# Nanobody substitutions against a Nakamurella PASTA domain-containing protein

The target is a PASTA domain-containing protein from Nakamurella.

Target sequence: MSRTVVTVPDVVGAGYADARRVAVAAGLLVVGVAPDGTPVPDDSAGLVVEQDPLPGEALRAGDTLQLRVGRPPGGDREPRDPDPLTHTGHGVPTDPPAERTDPDDDPDLVPA

Starting nanobody, numbered sequentially along the chain: EVQLVESGGGLVQAGGSLRLSCVASGITIGGLFLAWYRQPPGNERDWVATIFGSLTAYADSVKGRFTVSRDNAKNTLYLQMNSLEPEDTATYYCWDDDNDIWGQGTLVTVSS

This is the structural model for those sequences.
Amino acid sequence: MSRTVVTVPDVVGAGYADARRVAVAAGLLVVGVAPDGTPVPDDSAGLVVEQDPLPGEALRAGDTLQLRVGRPPGGDREPRDPDPLTHTGHGVPTDPPAERTDPDDDPDLVPA
Amino acid sequence: EVQLVESGGGLVQAGGSLRLSCVASGITIGGLFLAWYRQPPGNERDWVATIFGSLTAYADSVKGRFTVSRDNAKNTLYLQMNSLEPEDTATYYCWDDDNDIWGQGTLVTVSS
């Protein structure tokens, strides 16, 4: 009966909707907030710029992962955000560590 | 017809390693929301790990020991399981959340 314990995923730099889907599937509640503190929609196109708790910590299913979401990029045919996010996914290793140099396994594995 | 077929299960001593494979047919796995679940004997099916794009998430019980990955060229999802414990004994299933398809399962038995 105990709730599943989840290792908090590292989602900074990912799209909010994708990060939310992964966290919710793991059993977490997700609260997304814009820089001004207002809630973001579940399908926001913005990127995750901060998270709480930090990656690698433990939460129980039903606990909350809070994500701060940058402004979504503008539509491709519409005016773009005048100040797009300066971070692009760097420092958000969503893959396991690369295993490509170890001959024990299939060398064709590719980190995503 | 979409199918997922797991393989790589077997009997292994505690502390050992196995790599499970889940080969997909009828779909291309790139971009899909994929997960591993396990069902210990006589128990409920438990979530183990998720991969979606470059995002991964893990149950805390497998943190640092299991790694989910995919090889898009081989259309295959993997679960690398290291430092196996008797509590890891279960039938392991891959799951495609986008199409709601389960594999048939592959049995992993970890002996003391």

All structures and binding effects here are computed predictions, not measurements.

## 1. D98G

In the nanobody's CDR3, D98 forms a salt bridge with target R21. With glycine there, the modelled interaction gets much weaker, and no reliable pose emerges. Losing the charge pair is the likely cause, though glycine may also loosen the loop.

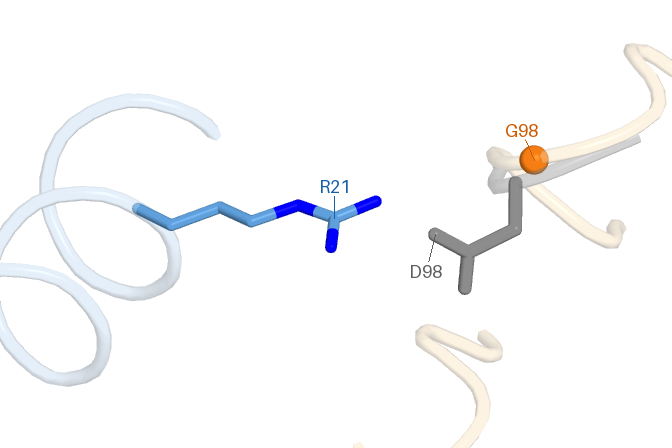
D98G beside target R21, with the old side chain gray, the new residue orange and the target blue. In every panel, a dashed line is a polar contact in that particular model; only those that persist from model to model count as bonds in the text.

## 2. L32A/D97P/D98E

Binder L32 in CDR1 has no consistent contact, while D97 and D98 both pair with target R21. By the model, this variant is far less likely to bind than the start, and its placement is uncertain. Glutamate keeps the charge at 98 but lengthens the side chain, and proline removes a charge and restricts the backbone. No single substitution can be blamed.

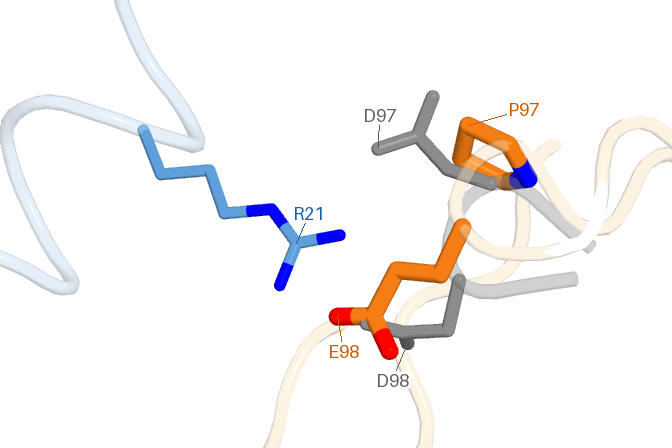
D97P/D98E near target R21.

## 3. A57M

A57 in the binder's CDR2 rests against target P9. Methionine is predicted to destabilize the complex greatly. There is no trustworthy pose to inspect, but a space that suits a methyl group may be too tight for a long side chain.

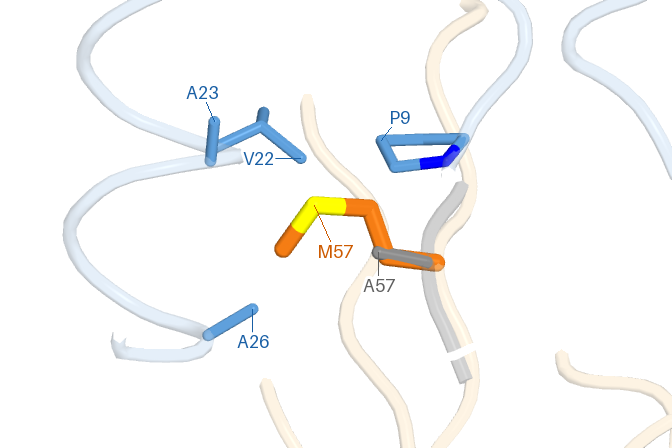
A57M with target P9, V22, A23 and A26.

## 4. L55M/T56W

Also in CDR2, L55 lies against target V11, A14, D18 and V22, while T56 grazes target P9. The modelled interaction becomes far weaker, with no dependable pose. Flexible methionine may fit the patch poorly, or tryptophan may crowd its edge.

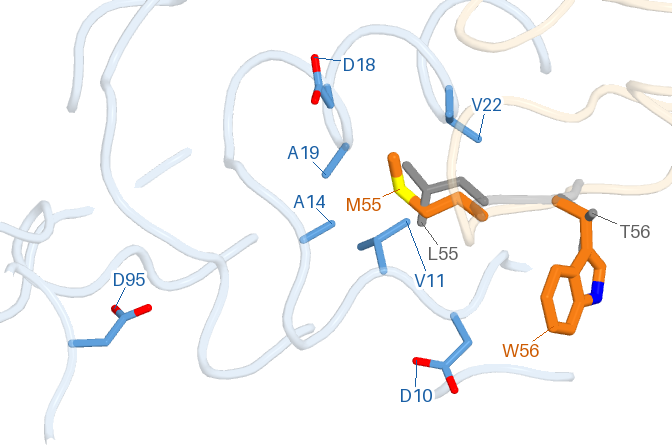
L55M/T56W with target residues including V11, A14, D18 and V22.

## 5. F33L/G53S/L55I

F33 in the binder's CDR1 contacts R21, V22 and A25 on the target helix. Binder G53 has no regular partner, and L55 covers the patch from target V11 to V22. Together the substitutions are predicted to stabilize the complex, and this variant replaces the start as the running best.

The pose shifts. L33 keeps target R21 and A25, S53 brushes target D18, and I55 adds target A19 to leucine's contacts. Branched aliphatic side chains may fit the helix more closely, but the three contributions cannot be separated.

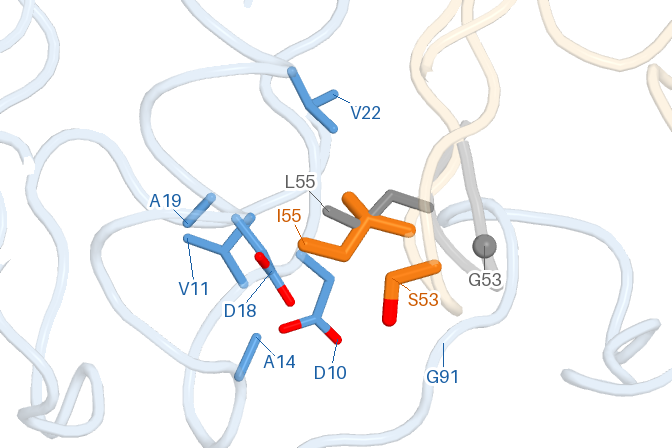
L55I and G53S with target residues including A14, D18, A19 and V22.

## 6. F52L

Binder F52, in CDR2, sits on target D18, R21 and V22. Leucine makes the modelled interaction stronger and is carried forward. It touches the same residues, while binder L33 gains target V22 and I55 loses target V11. A smaller hydrophobic group probably settles against the helix more easily than a rigid ring.

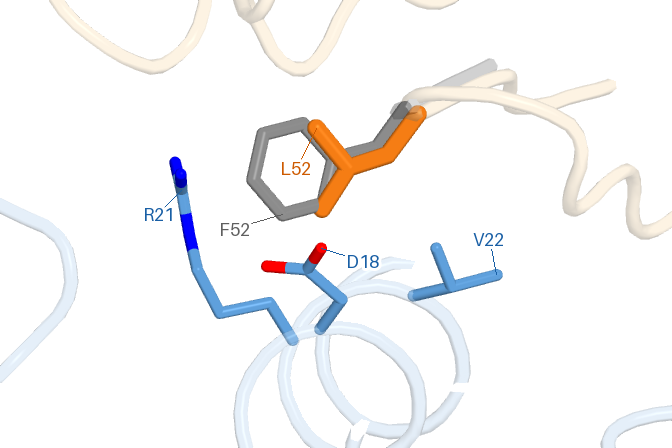
F52L against target D18, R21 and V22.

## 7. D97E/D100K

Binder D97 is salt-bridged to target R21, and D100, also in CDR3, makes no lasting contact. The variant is more likely to bind, by the model, and becomes the running best.

E97 now only skims target R21, K100 finds no partner, and L33 loses target V22, so the contacts do not explain the gain. A less negative binder might suit this acidic target, but that is a guess.

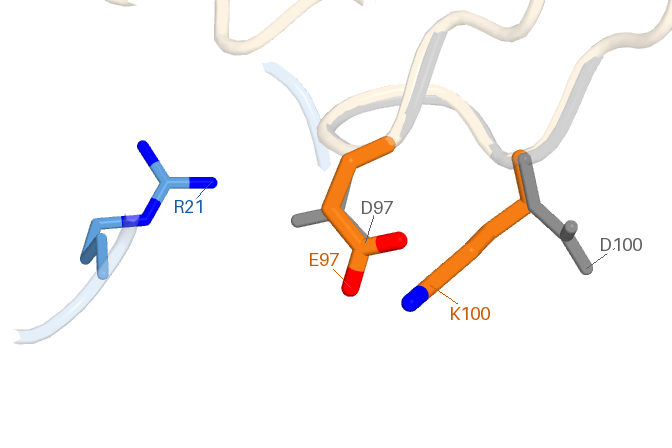
D97E/D100K with target R21.

## 8. L52E/E97R

Binder L52 covers target D18, R21 and V22, and E97 lightly touches that same arginine. The prediction is a severely destabilized complex with no well-defined pose. Repulsion is plausible at both sites, since glutamate would approach target D18 and arginine would approach target R21.

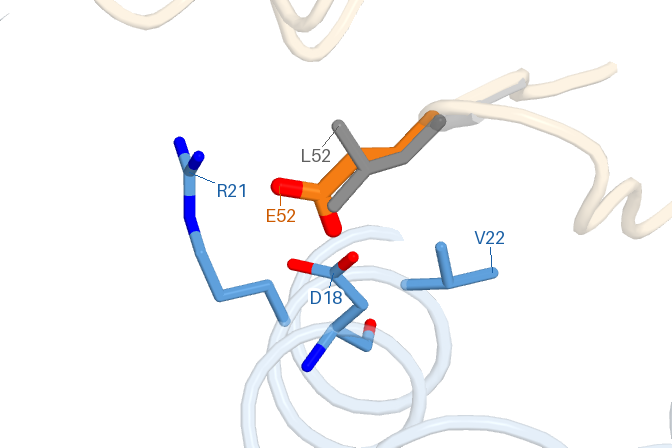
L52E beside target D18, R21 and V22.

## 9. I55V/A59V

Binder I55 contacts target A14, D18, A19 and V22, while A59 in CDR2 just reaches target T4, V5 and T7. The modelled interaction is about as strong as before, and the running best stays. V55 retains only target V22, and V59 leans on target T4. Either both changes are tolerated or one offsets the other.

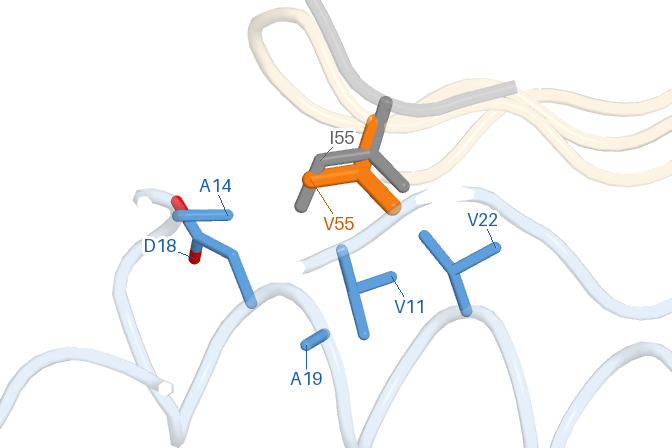
I55V with target V11, A14, D18, A19 and V22.

## 10. L33Q

Binder L33 lies against target R21 and A25. Glutamine leaves the design less likely to bind, by the model. Q33 hydrogen-bonds to the backbone of target R21 and contacts R21 and V22, but loses A25. The new bond may not repay the cost of taking a polar amide out of water.

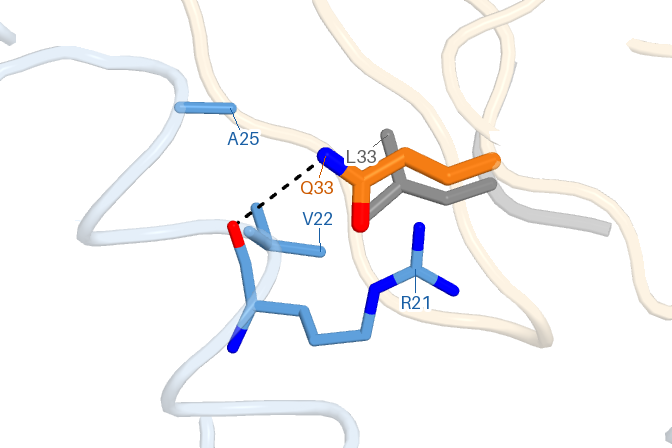
L33Q beside target R21, V22 and A25.

## 11. I55K

Binder I55 occupies the mostly nonpolar patch of target A14, D18, A19 and V22. With lysine, the modelled interaction gets much weaker. The nanobody adopts a different pose, in which K55 forms a salt bridge with target D10 and a hydrogen bond to the backbone of target V12. The original patch probably accommodates a charge poorly, and new polar bonds need not make up for lost packing.

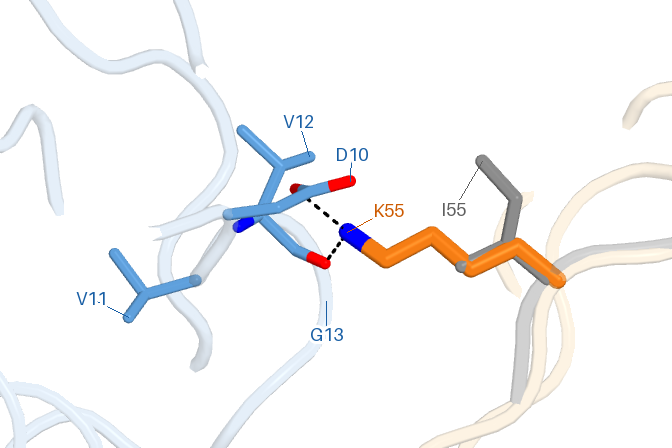
I55K with target D10, V11, V12 and G13.

## 12. I55S

Serine replaces the same isoleucine, which spans target A14 and the helix. This is predicted to destabilize the complex sharply, and the nanobody cannot be placed reliably. Serine is presumably too small and polar to cover the patch.

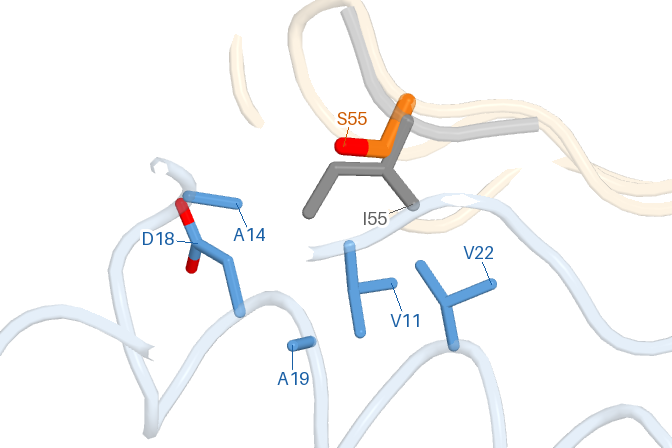
I55S with target V11, A14, D18, A19 and V22.

## 13. I55P/Y58S/D98T

Along with I55 on its patch, this changes binder Y58, whose backbone hydrogen-bonds to that of target T7, and D98, the partner of target R21. Binding is far less likely, by the model, and no convincing pose appears. Serine could in principle keep a backbone bond, so a proline-distorted CDR2 or the missing charge is easier to suspect, though neither is isolated.

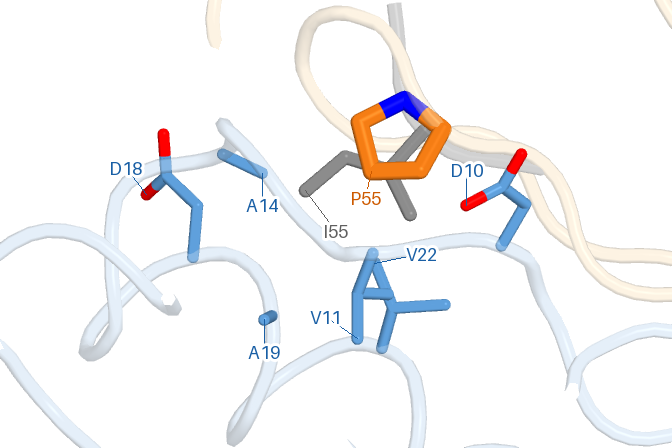
I55P with target residues including A14, D18, A19 and V22.

## 14. L33N/D98G

Binder L33 touches target R21 and A25, and D98 pairs with that arginine's charge. The modelled interaction weakens greatly, leaving the pose unresolved. D98G alone has a similar effect on the starting design and may be enough here, although asparagine also gives up nonpolar surface.

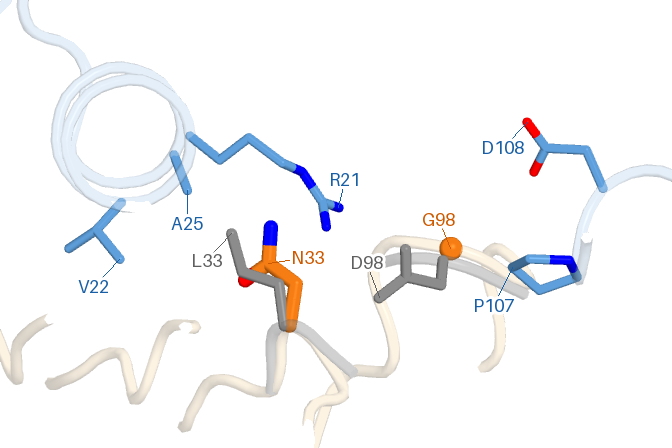
L33N/D98G with target residues including R21, V22 and A25.

## 15. L52S/D98R

Binder L52 rests on target D18, R21 and V22, with D98 supplying the salt bridge to target R21. A large destabilization is predicted.

In a shifted pose, S52 hydrogen-bonds to target D18 and R98 has no stable contact. Binder L33 trades target A25 for V22, framework Y37 and W47 reach target A25, and K63 loses its hydrogen bond to the backbone of target G56. The rearrangement apparently cannot replace the lost packing and charge pair.

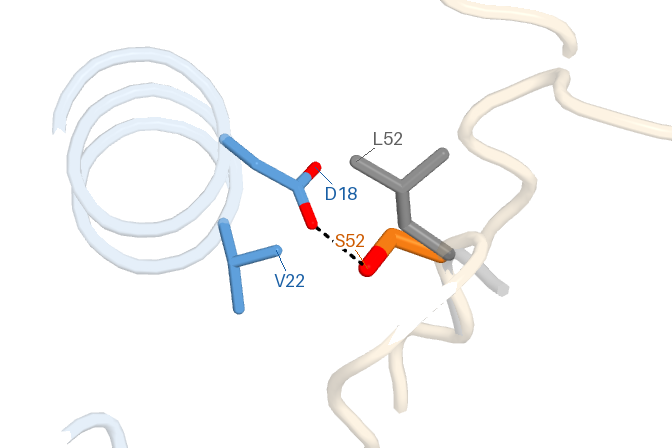
L52S with target D18 and V22.

## 16. A59P/D98A

Binder A59 sits at the fringe of target T4, V5 and T7, and D98 pairs with target R21. The modelled interaction gets weaker. P59 makes only glancing contacts, A98 has no consistent partner, and binder T50 loses target V22. However, E97 takes over the salt bridge to target R21, which may be why the loss is milder than in the other variants lacking D98.

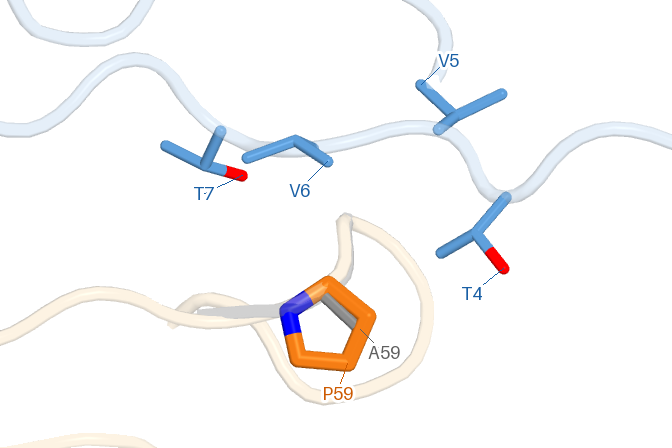
A59P along target T4, V5, V6 and T7.

## 17. I55W/A59T

Binder I55 fits against target A14, D18, A19 and V22, whereas A59 hardly engages target T4, V5 and T7. By the model, this pair is much less likely to bind, and it yields no credible pose. Tryptophan is probably too bulky for the patch, though threonine's share is unknown.

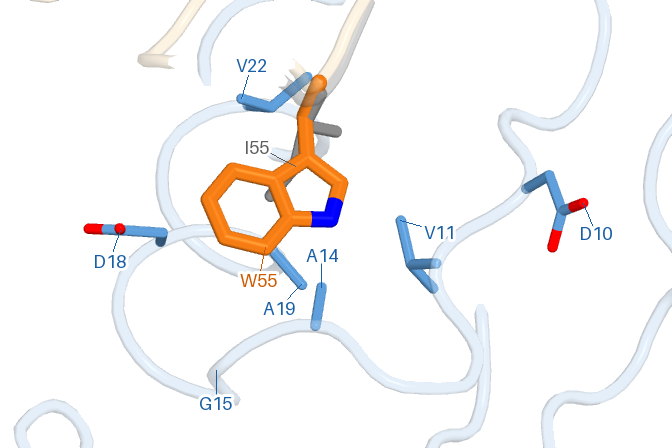
I55W with target residues including V11, A14, D18 and V22.

## 18. A59R

Here binder A59, loosely touching target T4, V5 and T7, changes alone. Predicted stability is essentially unchanged, so the running best is kept. R59 lies against target T4, while binder K63 loses its bond to target G56. Room for so large a residue suggests an exposed position at the rim.

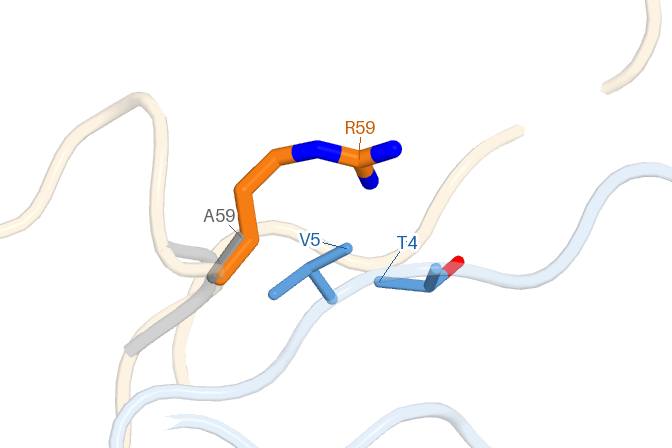
A59R beside target T4 and V5.

## 19. L33I

Binder L33, in contact with target R21 and A25, is swapped for its isomer. The substitution is predicted to destabilize the complex. I33 keeps target R21 but loses A25, suggesting that shape matters as well as hydrophobicity, since isoleucine branches closer to the backbone.

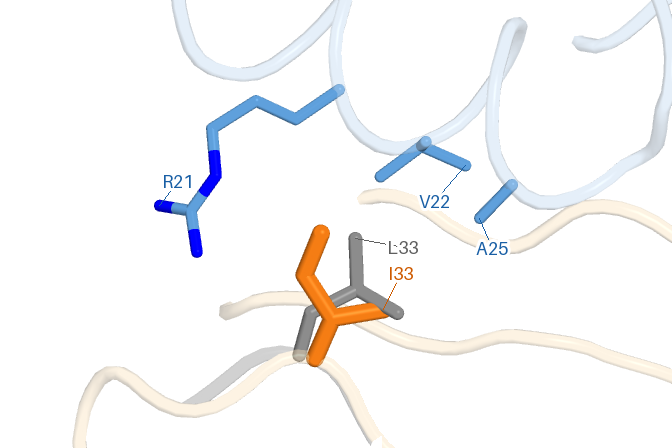
L33I with target R21, V22 and A25.

## The best design and what this target wants

The best design overall is variant 7, which carries F33L/F52L/G53S/L55I/D97E/D100K. Its modelled interaction is much stronger than that of the start, and its interface is predicted with confidence.

Final sequence: EVQLVESGGGLVQAGGSLRLSCVASGITIGGLLLAWYRQPPGNERDWVATILSSITAYADSVKGRFTVSRDNAKNTLYLQMNSLEPEDTATYYCWDEDNKIWGQGTLVTVSS

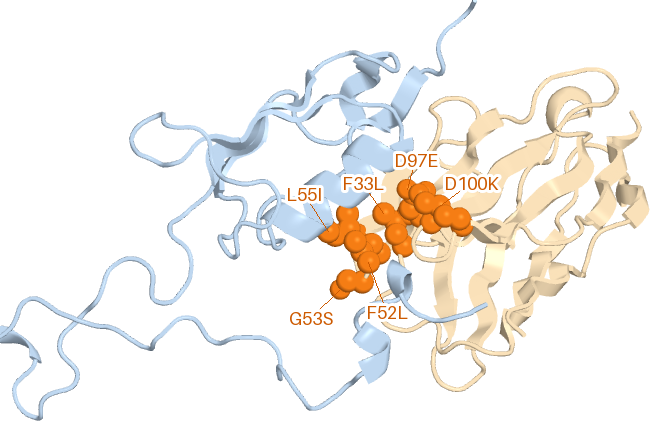
The final complex, with the target pale blue, the binder pale orange and the side chains that differ from the start as orange spheres.

The predictions favor medium-sized aliphatic side chains against the target helix: leucine at binder positions 33 and 52, and isoleucine at 55, where valine is tolerated alongside A59V. They also favor aspartate at 98 to pair with target R21, and a small residue at 57 against target P9.

Binder Y58 and D60 make backbone hydrogen bonds to the target strand at T7 and V5. Binder W47 covers target V6 and A26, T50 meets target V22, and K63 contacts target T7 and G56. None of these binder residues is varied alone, so their side-chain needs remain open. Position 59 appears fairly permissive.

The predictions argue against removing binder D98, putting polar or charged residues at 33, 52 or 55, and adding bulk at 55 to 57, although some of that evidence comes from combined substitutions. On this helix, they favor well-fitted nonpolar packing over new hydrogen bonds gained at its expense.